Student: Which surface of NifW from Alteromonadales does this nanobody cover?

Tutor: In the models, it comes to cover a patch of helices and neighbouring loops, with both hydrophobic and charged side chains. All structures and outcomes here are computed, not measured.

Student: The target sequence is: MSGLTIEQQLAEMKSVEELMLFFDISCESDFIKQHGSALIKRFSGNILIKKPIDWFDYRRCLKNAYCRIQRSLLPAGQRSACRGCTSCERR

The starting nanobody is: QVQLQESGGGLVQAGGSLKLSCTASGLPLIVLRMGWFRQIARKKREFVASIEVVDGSANYLDSVKGRFIISRDDAKNTLYLQMNSLKPEDTAVYYCAASVSPLQSRFGERYNYWGQGTQVTVSS

Backbone model:
Amino acid sequence: MSGLTIEQQLAEMKSVEELMLFFDISCESDFIKQHGSALIKRFSGNILIKKPIDWFDYRRCLKNAYCRIQRSLLPAGQRSACRGCTSCERR
Amino acid sequence: QVQLQESGGGLVQAGGSLKLSCTASGLPLIVLRMGWFRQIARKKREFVASIEVVDGSANYLDSVKGRFIISRDDAKNTLYLQMNSLKPEDTAVYYCAASVSPLQSRFGERYNYWGQGTQVTVSS
Repeated sequence: MSGLTIEQQLAEMKSVEELMLFFDISCESDFIKQHGSALIKRFSGNILIKKPIDWFDYRRCLKNAYCRIQRSLLPAGQRSACRGCTSCERR
Repeated sequence: QVQLQESGGGLVQAGGSLKLSCTASGLPLIVLRMGWFRQIARKKREFVASIEVVDGSANYLDSVKGRFIISRDDAKNTLYLQMNSLKPEDTAVYYCAASVSPLQSRFGERYNYWGQGTQVTVSS
């Protein structure tokens, strides 16, 4: 546990890979390569709306963004089945 | 290392225009807001304008609204301030700043990174 706030720790991160590792979210490098920019944009939007205060709040913002993009990659009939992705994707 | 570098300041006659630029390098992945502050001689640094990185929405000090336009070029990592209809009261050192905080604020304490400033002088 560092003496830095979560905002300060986020300020140190320079890649999507670092971000996903910091929040303990497993992610394929091909996903980051193809969707990293979209992930960061959606994560940033979630932060602005949810106003997270700790590691778990921020992780939820990132996990929700990740799941949202994964859901959009599924066929339309399967998208509603991914409603639990954020709670079930911890690996 | 995060570096913010302002340019475009100078001397201009009242009623004139200037466009300030701020180039950024080394910014963290999650910068949520960028802004301009100014310090008028013998006064506290004051908020001028900000732009939300995600949606481009802007906020302005009332006295500059309609005259100043903040914008950002994501591809160049560059923040701009177009200053029109300049008045002697706009004379100040202008600072570029960036924030990783989700909380909106006109307070400089909410901004994590600062440039060195560029002088704008408006003569009557």

Tutor: We number each chain sequentially, without an antibody numbering scheme. Replacements are always in the binder, and each variant is built on and compared with the running best.

Student: Binder Phe107 in CDR3 has no assignable contacts, since the starting complex is too uncertain. Would F107Y make a poorer binder?

Tutor: No, it is predicted to be about as good. The added hydroxyl leaves the placement unresolved, so we keep the starting design.

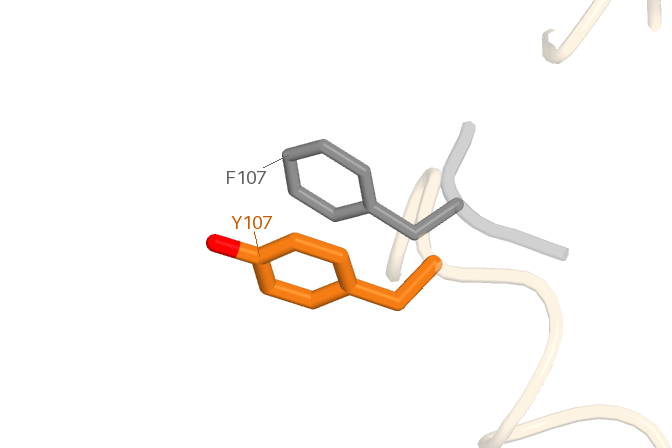
F107Y, with no target residue near enough to draw; close-ups show old side chains in gray, new ones in orange and target residues in blue. The close-ups each come from a single predicted structure, whose polar contacts are dashed; the description keeps to bonds found in a majority of the models.

Student: Binder Leu29 in CDR1 also lacks reliable contacts. Would L29V be worth keeping?

Tutor: Yes, predicted binding improves, and it becomes the running best. The nanobody now docks convincingly, with Val29 hydrogen-bonding backbone to backbone with target Met13 and resting against Met13, Ser15 and Ile40. A compact, conformationally restricted residue may help settle this loop.

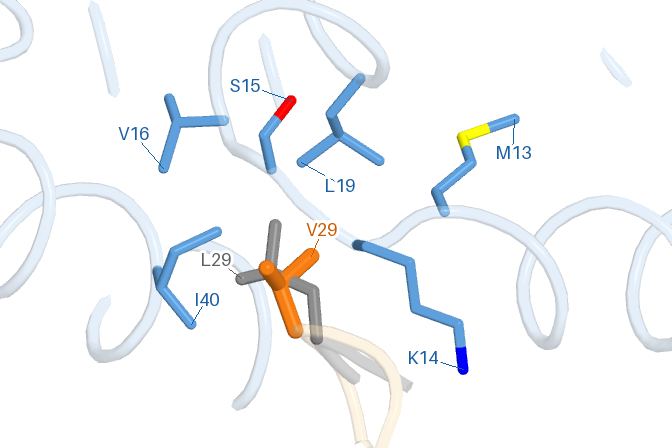
L29V near target Met13, Ser15 and Ile40.

Student: Binder Leu103 in CDR3 lies against target Lys51. Does L103R make a better or a worse binder?

Tutor: A better one in the prediction, so we keep it. Arg103 still touches Lys51, and adds a salt bridge to target Glu7 and hydrogen bonds to the backbone of Lys51 and Pro52. Its long, charged side chain probably suits these polar partners better. Binder Arg110 also pairs with Glu7, and binder Pro102 meets target Leu48.

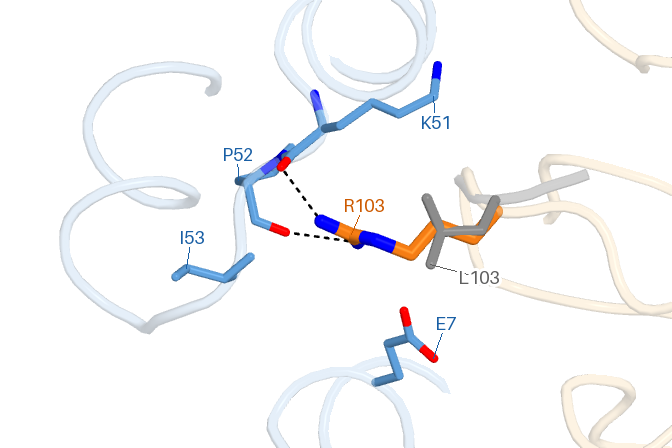
L103R near target Glu7, Lys51 and Pro52.

Student: Binder Arg33 in CDR1 makes no lasting contact. Would ordering R33Y give me a better binder?

Tutor: Yes, by the prediction, and it carries forward. Tyr33 lies against target Leu48, as binder Glu52 now does too. The ring may offer that leucine some hydrophobic cover.

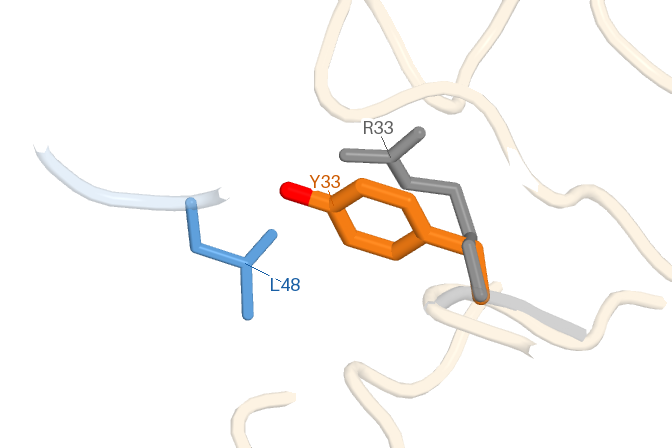
R33Y near target Leu48.

Student: Binder Ser101 in CDR3 hydrogen-bonds to target Glu7. What does S101T do to affinity?

Tutor: It reduces predicted affinity, so serine stays. Thr101 only grazes Glu7, although binder Val54 gains contact with target Lys41. The extra methyl may stop the hydroxyl from lining up with the carboxylate.

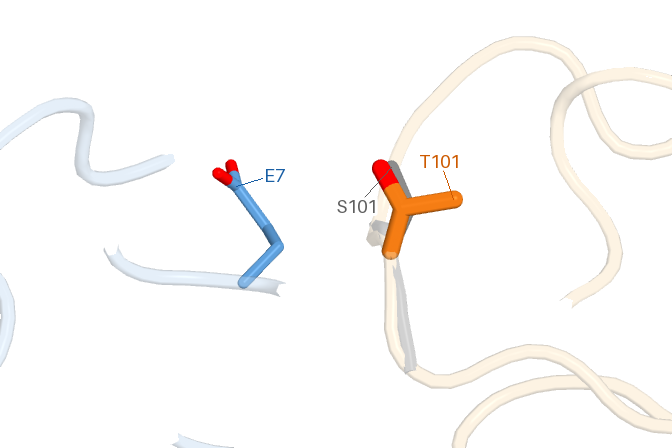
S101T near target Glu7.

Student: Binder Ile30 in CDR1 sits against target Ile40 and Phe43. Does the I30V variant retain less affinity than the running best?

Tutor: No, its predicted affinity is about the same, and we leave it aside. Val30 keeps Phe43 and trades Ile40 for target Leu19, while binder Pro102 reaches target Lys51. This hydrophobic patch seems to accept either side chain.

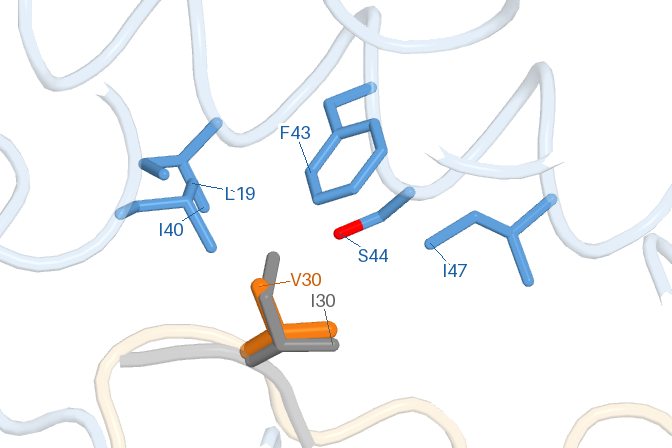
I30V near target Leu19, Ile40 and Phe43.

Student: Suppose I30V/Q104A/F107Y/Y113F were present. Binder Ile30 touches target Ile40 and Phe43. In CDR3, Gln104 and Phe107 have no steady partner, while Tyr113 rests on target Ala11 and hydrogen-bonds to its backbone. Would binding be poorer?

Tutor: No, it is predicted to be better, and all four carry forward. Val30 meets target Leu19 and Phe43, Phe113 keeps Ala11 without the hydrogen bond, and Ala104 and Tyr107 have no steady contact. Binder Val100 gains target Leu10, Pro102 trades target Ile47 for Lys51, and Glu52 leaves target Leu48. No single replacement can be credited; I30V and F107Y each changed little alone.

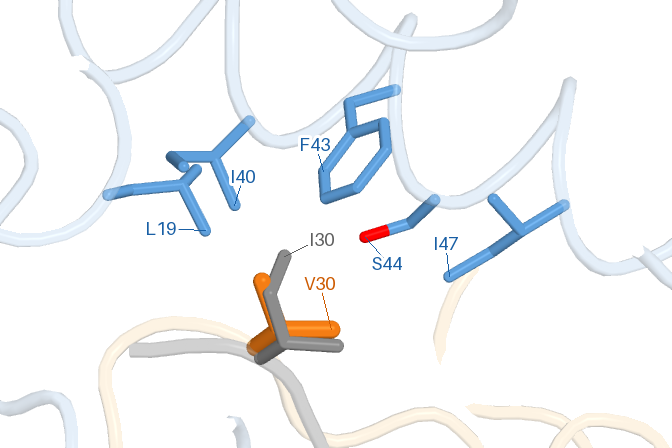
I30V, one replacement in this variant, near target Leu19, Ile40 and Phe43.

Student: Binder Gly26 in CDR1 hydrogen-bonds through its backbone to target Lys14. Is G26E worth adopting?

Tutor: Not especially; predicted binding barely changes, so glycine stays. Glu26 keeps that bond and binder Val29 gains contact with Lys14, but no salt bridge forms. The backbone seems to do the work here.

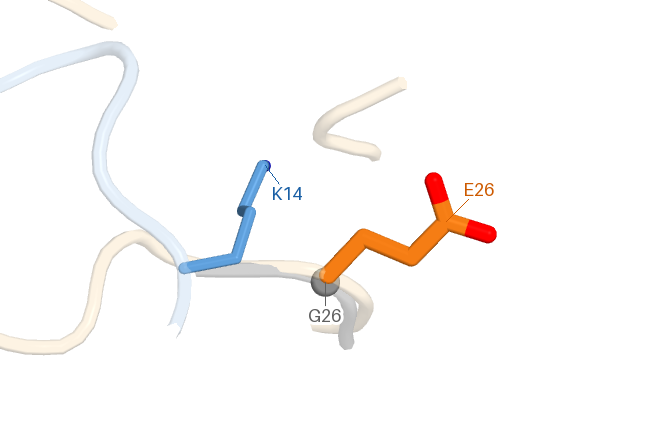
G26E near target Lys14.

Student: Binder Asn112 in CDR3 rests on target Ala11. Is N112K better or worse?

Tutor: Neither; it is predicted to be comparable, and we keep asparagine. Lys112 gives up Ala11 and just brushes target Gln8, while binder Glu52 regains target Leu48. The asparagine's contact probably contributes little.

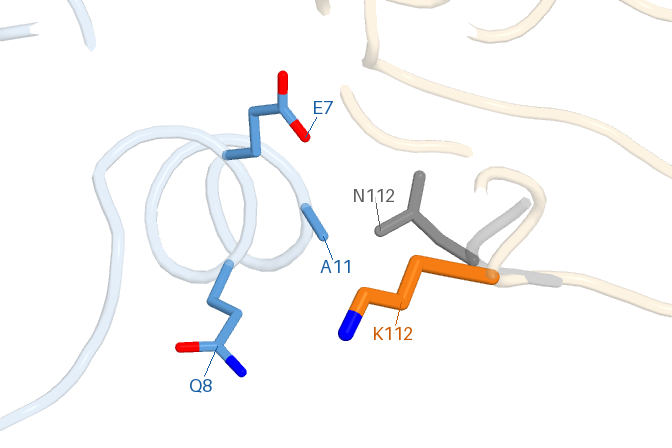
N112K near target Glu7, Gln8 and Ala11.

Student: Binder Val29 has its backbone bond to target Met13 and touches Ser15 and Ile40. Would ordering V29P give me a better binder?

Tutor: No, an equivalent one by the prediction, so valine stays. Pro29, which has no backbone NH, loses that bond but nestles against target Met13, Lys14, Ser15 and Ile40. Binder Gly26 loses its bond to Lys14 too. Broader packing and a stiffer loop may compensate.

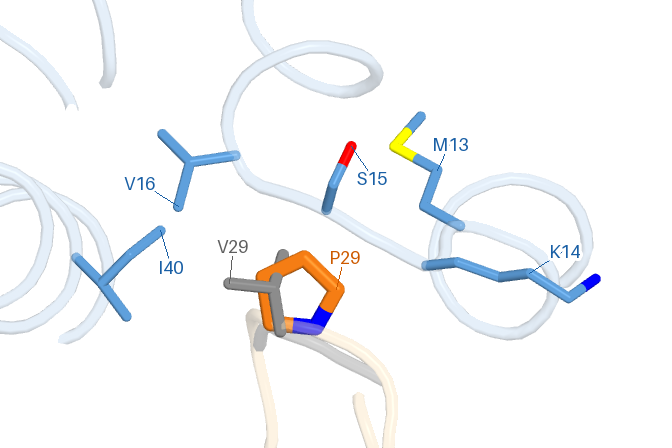
V29P near target Met13, Lys14, Ser15 and Ile40.

Student: Binder Leu32 in CDR1 lies across target Ser44, Ile47 and Leu48. What does L32G do to affinity?

Tutor: It sharply reduces predicted affinity, so leucine stays. Gly32 holds no contact, binder Val30 loses target Leu19, and Tyr33 loses target Leu48. Removing the side chain probably uncovers a hydrophobic stretch of helix and loosens the loop.

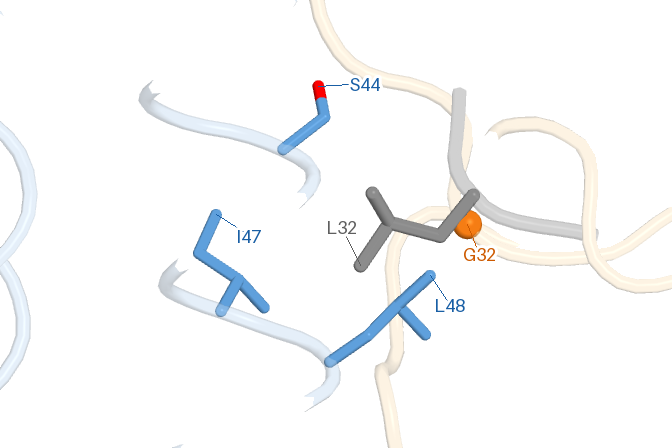
L32G near target Ser44, Ile47 and Leu48.

Student: Binder Pro28 in CDR1 touches target Ala11, and Val29 holds Met13, Ser15 and Ile40. Binder Val54 in CDR2 covers target Ser44 and Leu48, and Pro102 covers Leu48 and Lys51. Does P28Y/V29I/V54I/P102T retain less affinity?

Tutor: Yes, far less in the prediction, and we drop it. Tyr28 shifts to target Ser15, Ile29 touches Ala11 and Met13 without the backbone bond, Ile54 keeps the same partners, and Thr102 moves to Ile47. Binder Gly26, Val30 and Tyr33 also lose contacts. CDR1 seems displaced, but the blame cannot be divided.

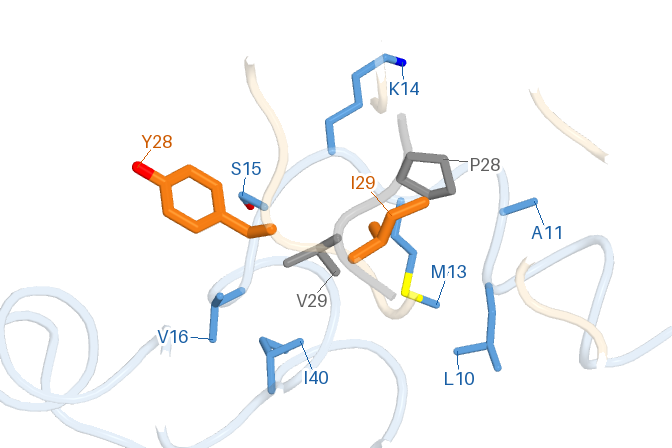
V29I and P28Y near target Ala11, Met13, Ser15 and Ile40.

Student: Suppose P28N alone replaced the binder proline that rests on target Ala11. Would that make a poorer binder?

Tutor: Yes, a far poorer one is predicted, so proline stays. Asn28 hydrogen-bonds to the Ala11 backbone, but binder Gly26 and Val29 lose their bonds to target Lys14 and Met13, and Val100 leaves target Leu10. Proline's ring probably holds CDR1 in a shape that fits.

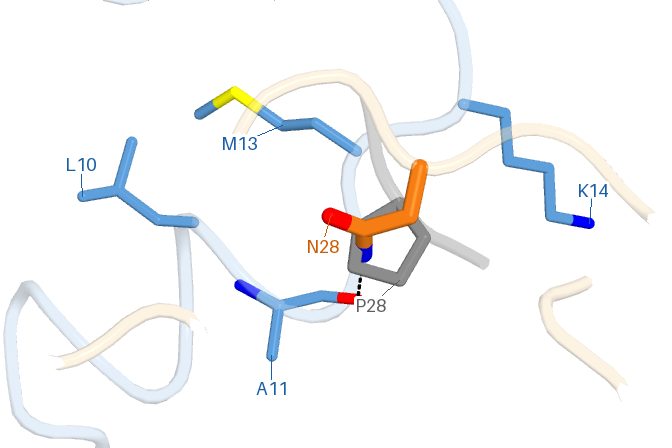
P28N near target Leu10, Ala11, Met13 and Lys14.

Student: Binder Leu32 covers target Ser44, Ile47 and Leu48, and Glu52 in CDR2 grazes Leu48. Binder Pro102 touches target Leu48 and Lys51, and Phe113 touches Ala11. Would L32Y/E52I/P102T/F113L be worth keeping?

Tutor: No, predicted binding declines steeply. Tyr32 keeps the same partners, Ile52 still grazes Leu48, Thr102 keeps only Leu48, and Leu113 loses Ala11. Binder Asp74 gains a salt bridge to target Lys41, but Val30 loses target Leu19 and Tyr33 loses Leu48. The nanobody may sit differently, with no single cause isolated.

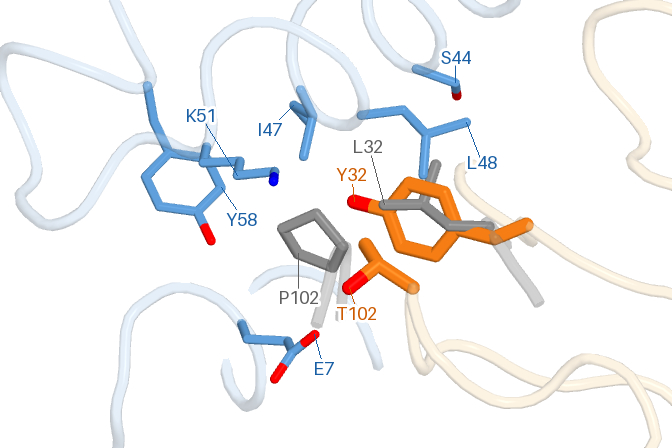
L32Y and P102T near target Ser44, Ile47, Leu48 and Lys51.

Student: Binder Val29 holds target Met13, Ser15 and Ile40, and Leu32 covers Ser44, Ile47 and Leu48. Binder Ser101 bonds to target Glu7, which Arg110 in CDR3 now only brushes. Is V29L/L32M/S101A/R110Y better or worse?

Tutor: Far worse in the prediction, so we discard it. Leu29 keeps the backbone bond and touches more of the target, and Met32 keeps the same partners. However, Ala101 cannot make the Glu7 bond, Tyr110 has no partner, and binder Val30, Tyr33 and Val100 lose contacts. These losses may outweigh the added packing.

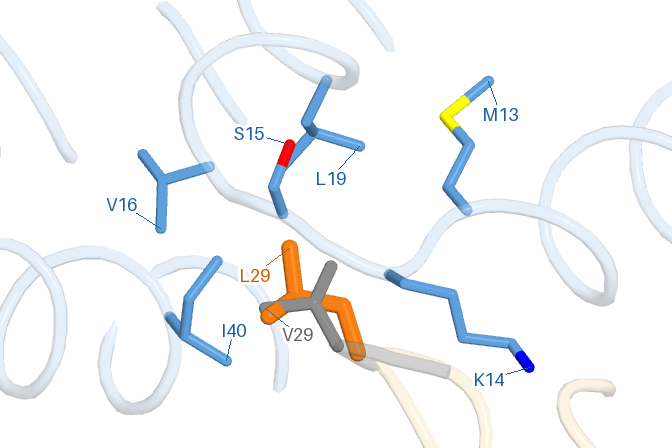
V29L, one replacement in this variant, near target Met13, Ser15, Leu19 and Ile40.

Student: Binder Leu27 in CDR1 grazes target Lys14, and Pro102 touches Leu48 and Lys51. Binder Arg103 bonds to the backbone of target Lys51 and Pro52, and Arg110 brushes Glu7. Would ordering L27I/P102G/R103H/R110D give me a better binder?

Tutor: No, a worse one is predicted, and we pass it over. Ile27 still grazes Lys14, and Gly102 swaps its packing for a backbone bond to Lys51. His103 loses the arginine's bonds and barely reaches Glu7, while Asp110 has no partner. Less packing and less positive charge near Glu7 could both contribute.

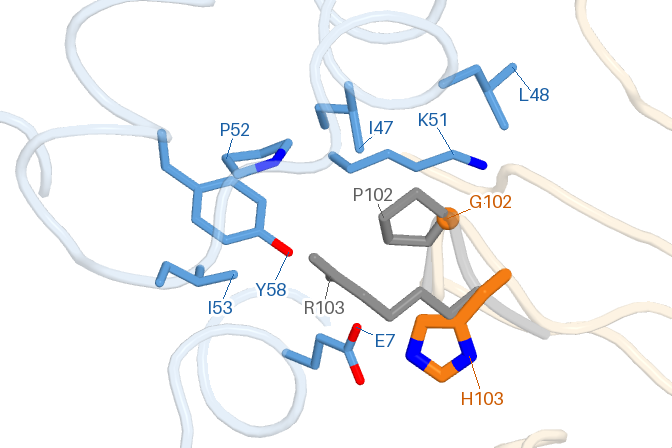
P102G and R103H near target Glu7, Leu48, Lys51 and Pro52.

Student: Binder Gly26 bonds to target Lys14 and Ser101 to Glu7, while Val30 touches Leu19 and Phe43, and Phe113 touches Ala11. What does G26A/V30P/S101T/F113H do to affinity?

Tutor: It greatly reduces predicted affinity, so nothing carries forward. The complex becomes too uncertain to read contacts from. S101T was unfavorable alone, but the others' share is unknown.

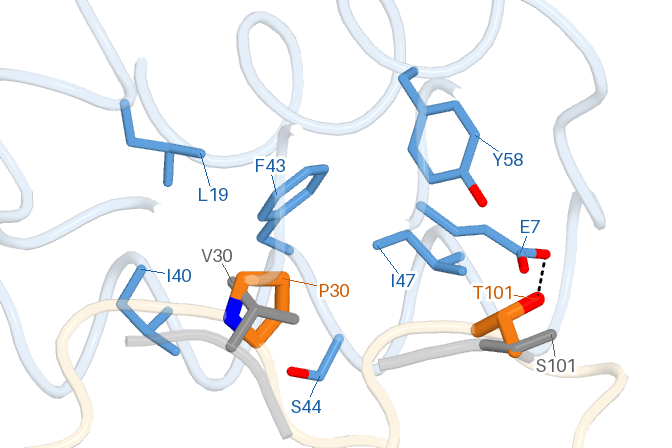
V30P and S101T near target Glu7, Leu19 and Phe43.

Student: Binder Tyr33 lies against target Leu48. Does Y33R retain less affinity than the running best?

Tutor: No, predicted affinity is about the same, and tyrosine stays. Arg33 has no steady contact, and binder Val30 and Val100 lose target Leu19 and Leu10, while Ser101 and Pro102 gain packing on target Glu7 and Ile47. Tyrosine's earlier advantage seems to depend on the surrounding sequence; the contacts do not explain why.

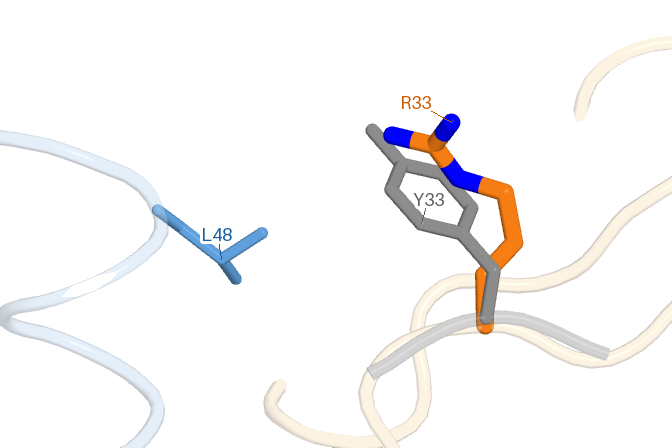
Y33R near target Leu48.

Student: Which design is best overall?

Tutor: The one carrying L29V/I30V/R33Y/L103R/Q104A/F107Y/Y113F. It is predicted to bind far better than the start, with a confidently modelled interface.

Its sequence is: QVQLQESGGGLVQAGGSLKLSCTASGLPVVVLYMGWFRQIARKKREFVASIEVVDGSANYLDSVKGRFIISRDDAKNTLYLQMNSLKPEDTAVYYCAASVSPRASRYGERYNFWGQGTQVTVSS

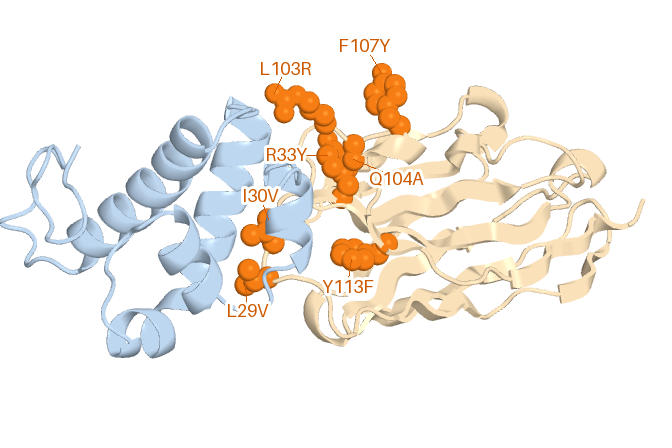
The whole final complex, with the target pale blue, the binder pale orange and side chains that differ from the start as orange spheres.

Student: What does this target want from a binder?

Tutor: The predictions favor a well-shaped CDR1 with hydrophobic side chains. That means proline at 28 against target Ala11, compact valine or proline at 29 by Ser15 and Ile40, valine or isoleucine at 30 on Phe43, and leucine at 32 across Ser44, Ile47 and Leu48. Binder Val54 and Pro102 add cover on target Leu48, while Val100 and Phe113 rest on target Ala11.

On the polar side, they favor a small hydroxyl at binder position 101 for target Glu7, and arginine at 103 reaching the backbone of target Lys51 and Pro52. Binder positions 26, 33 and 112 tolerate the replacements tried there alone. The predictions argue against stripping the side chain from binder Leu32, adding a methyl to Ser101, or giving up Pro28, even for a new hydrogen bond.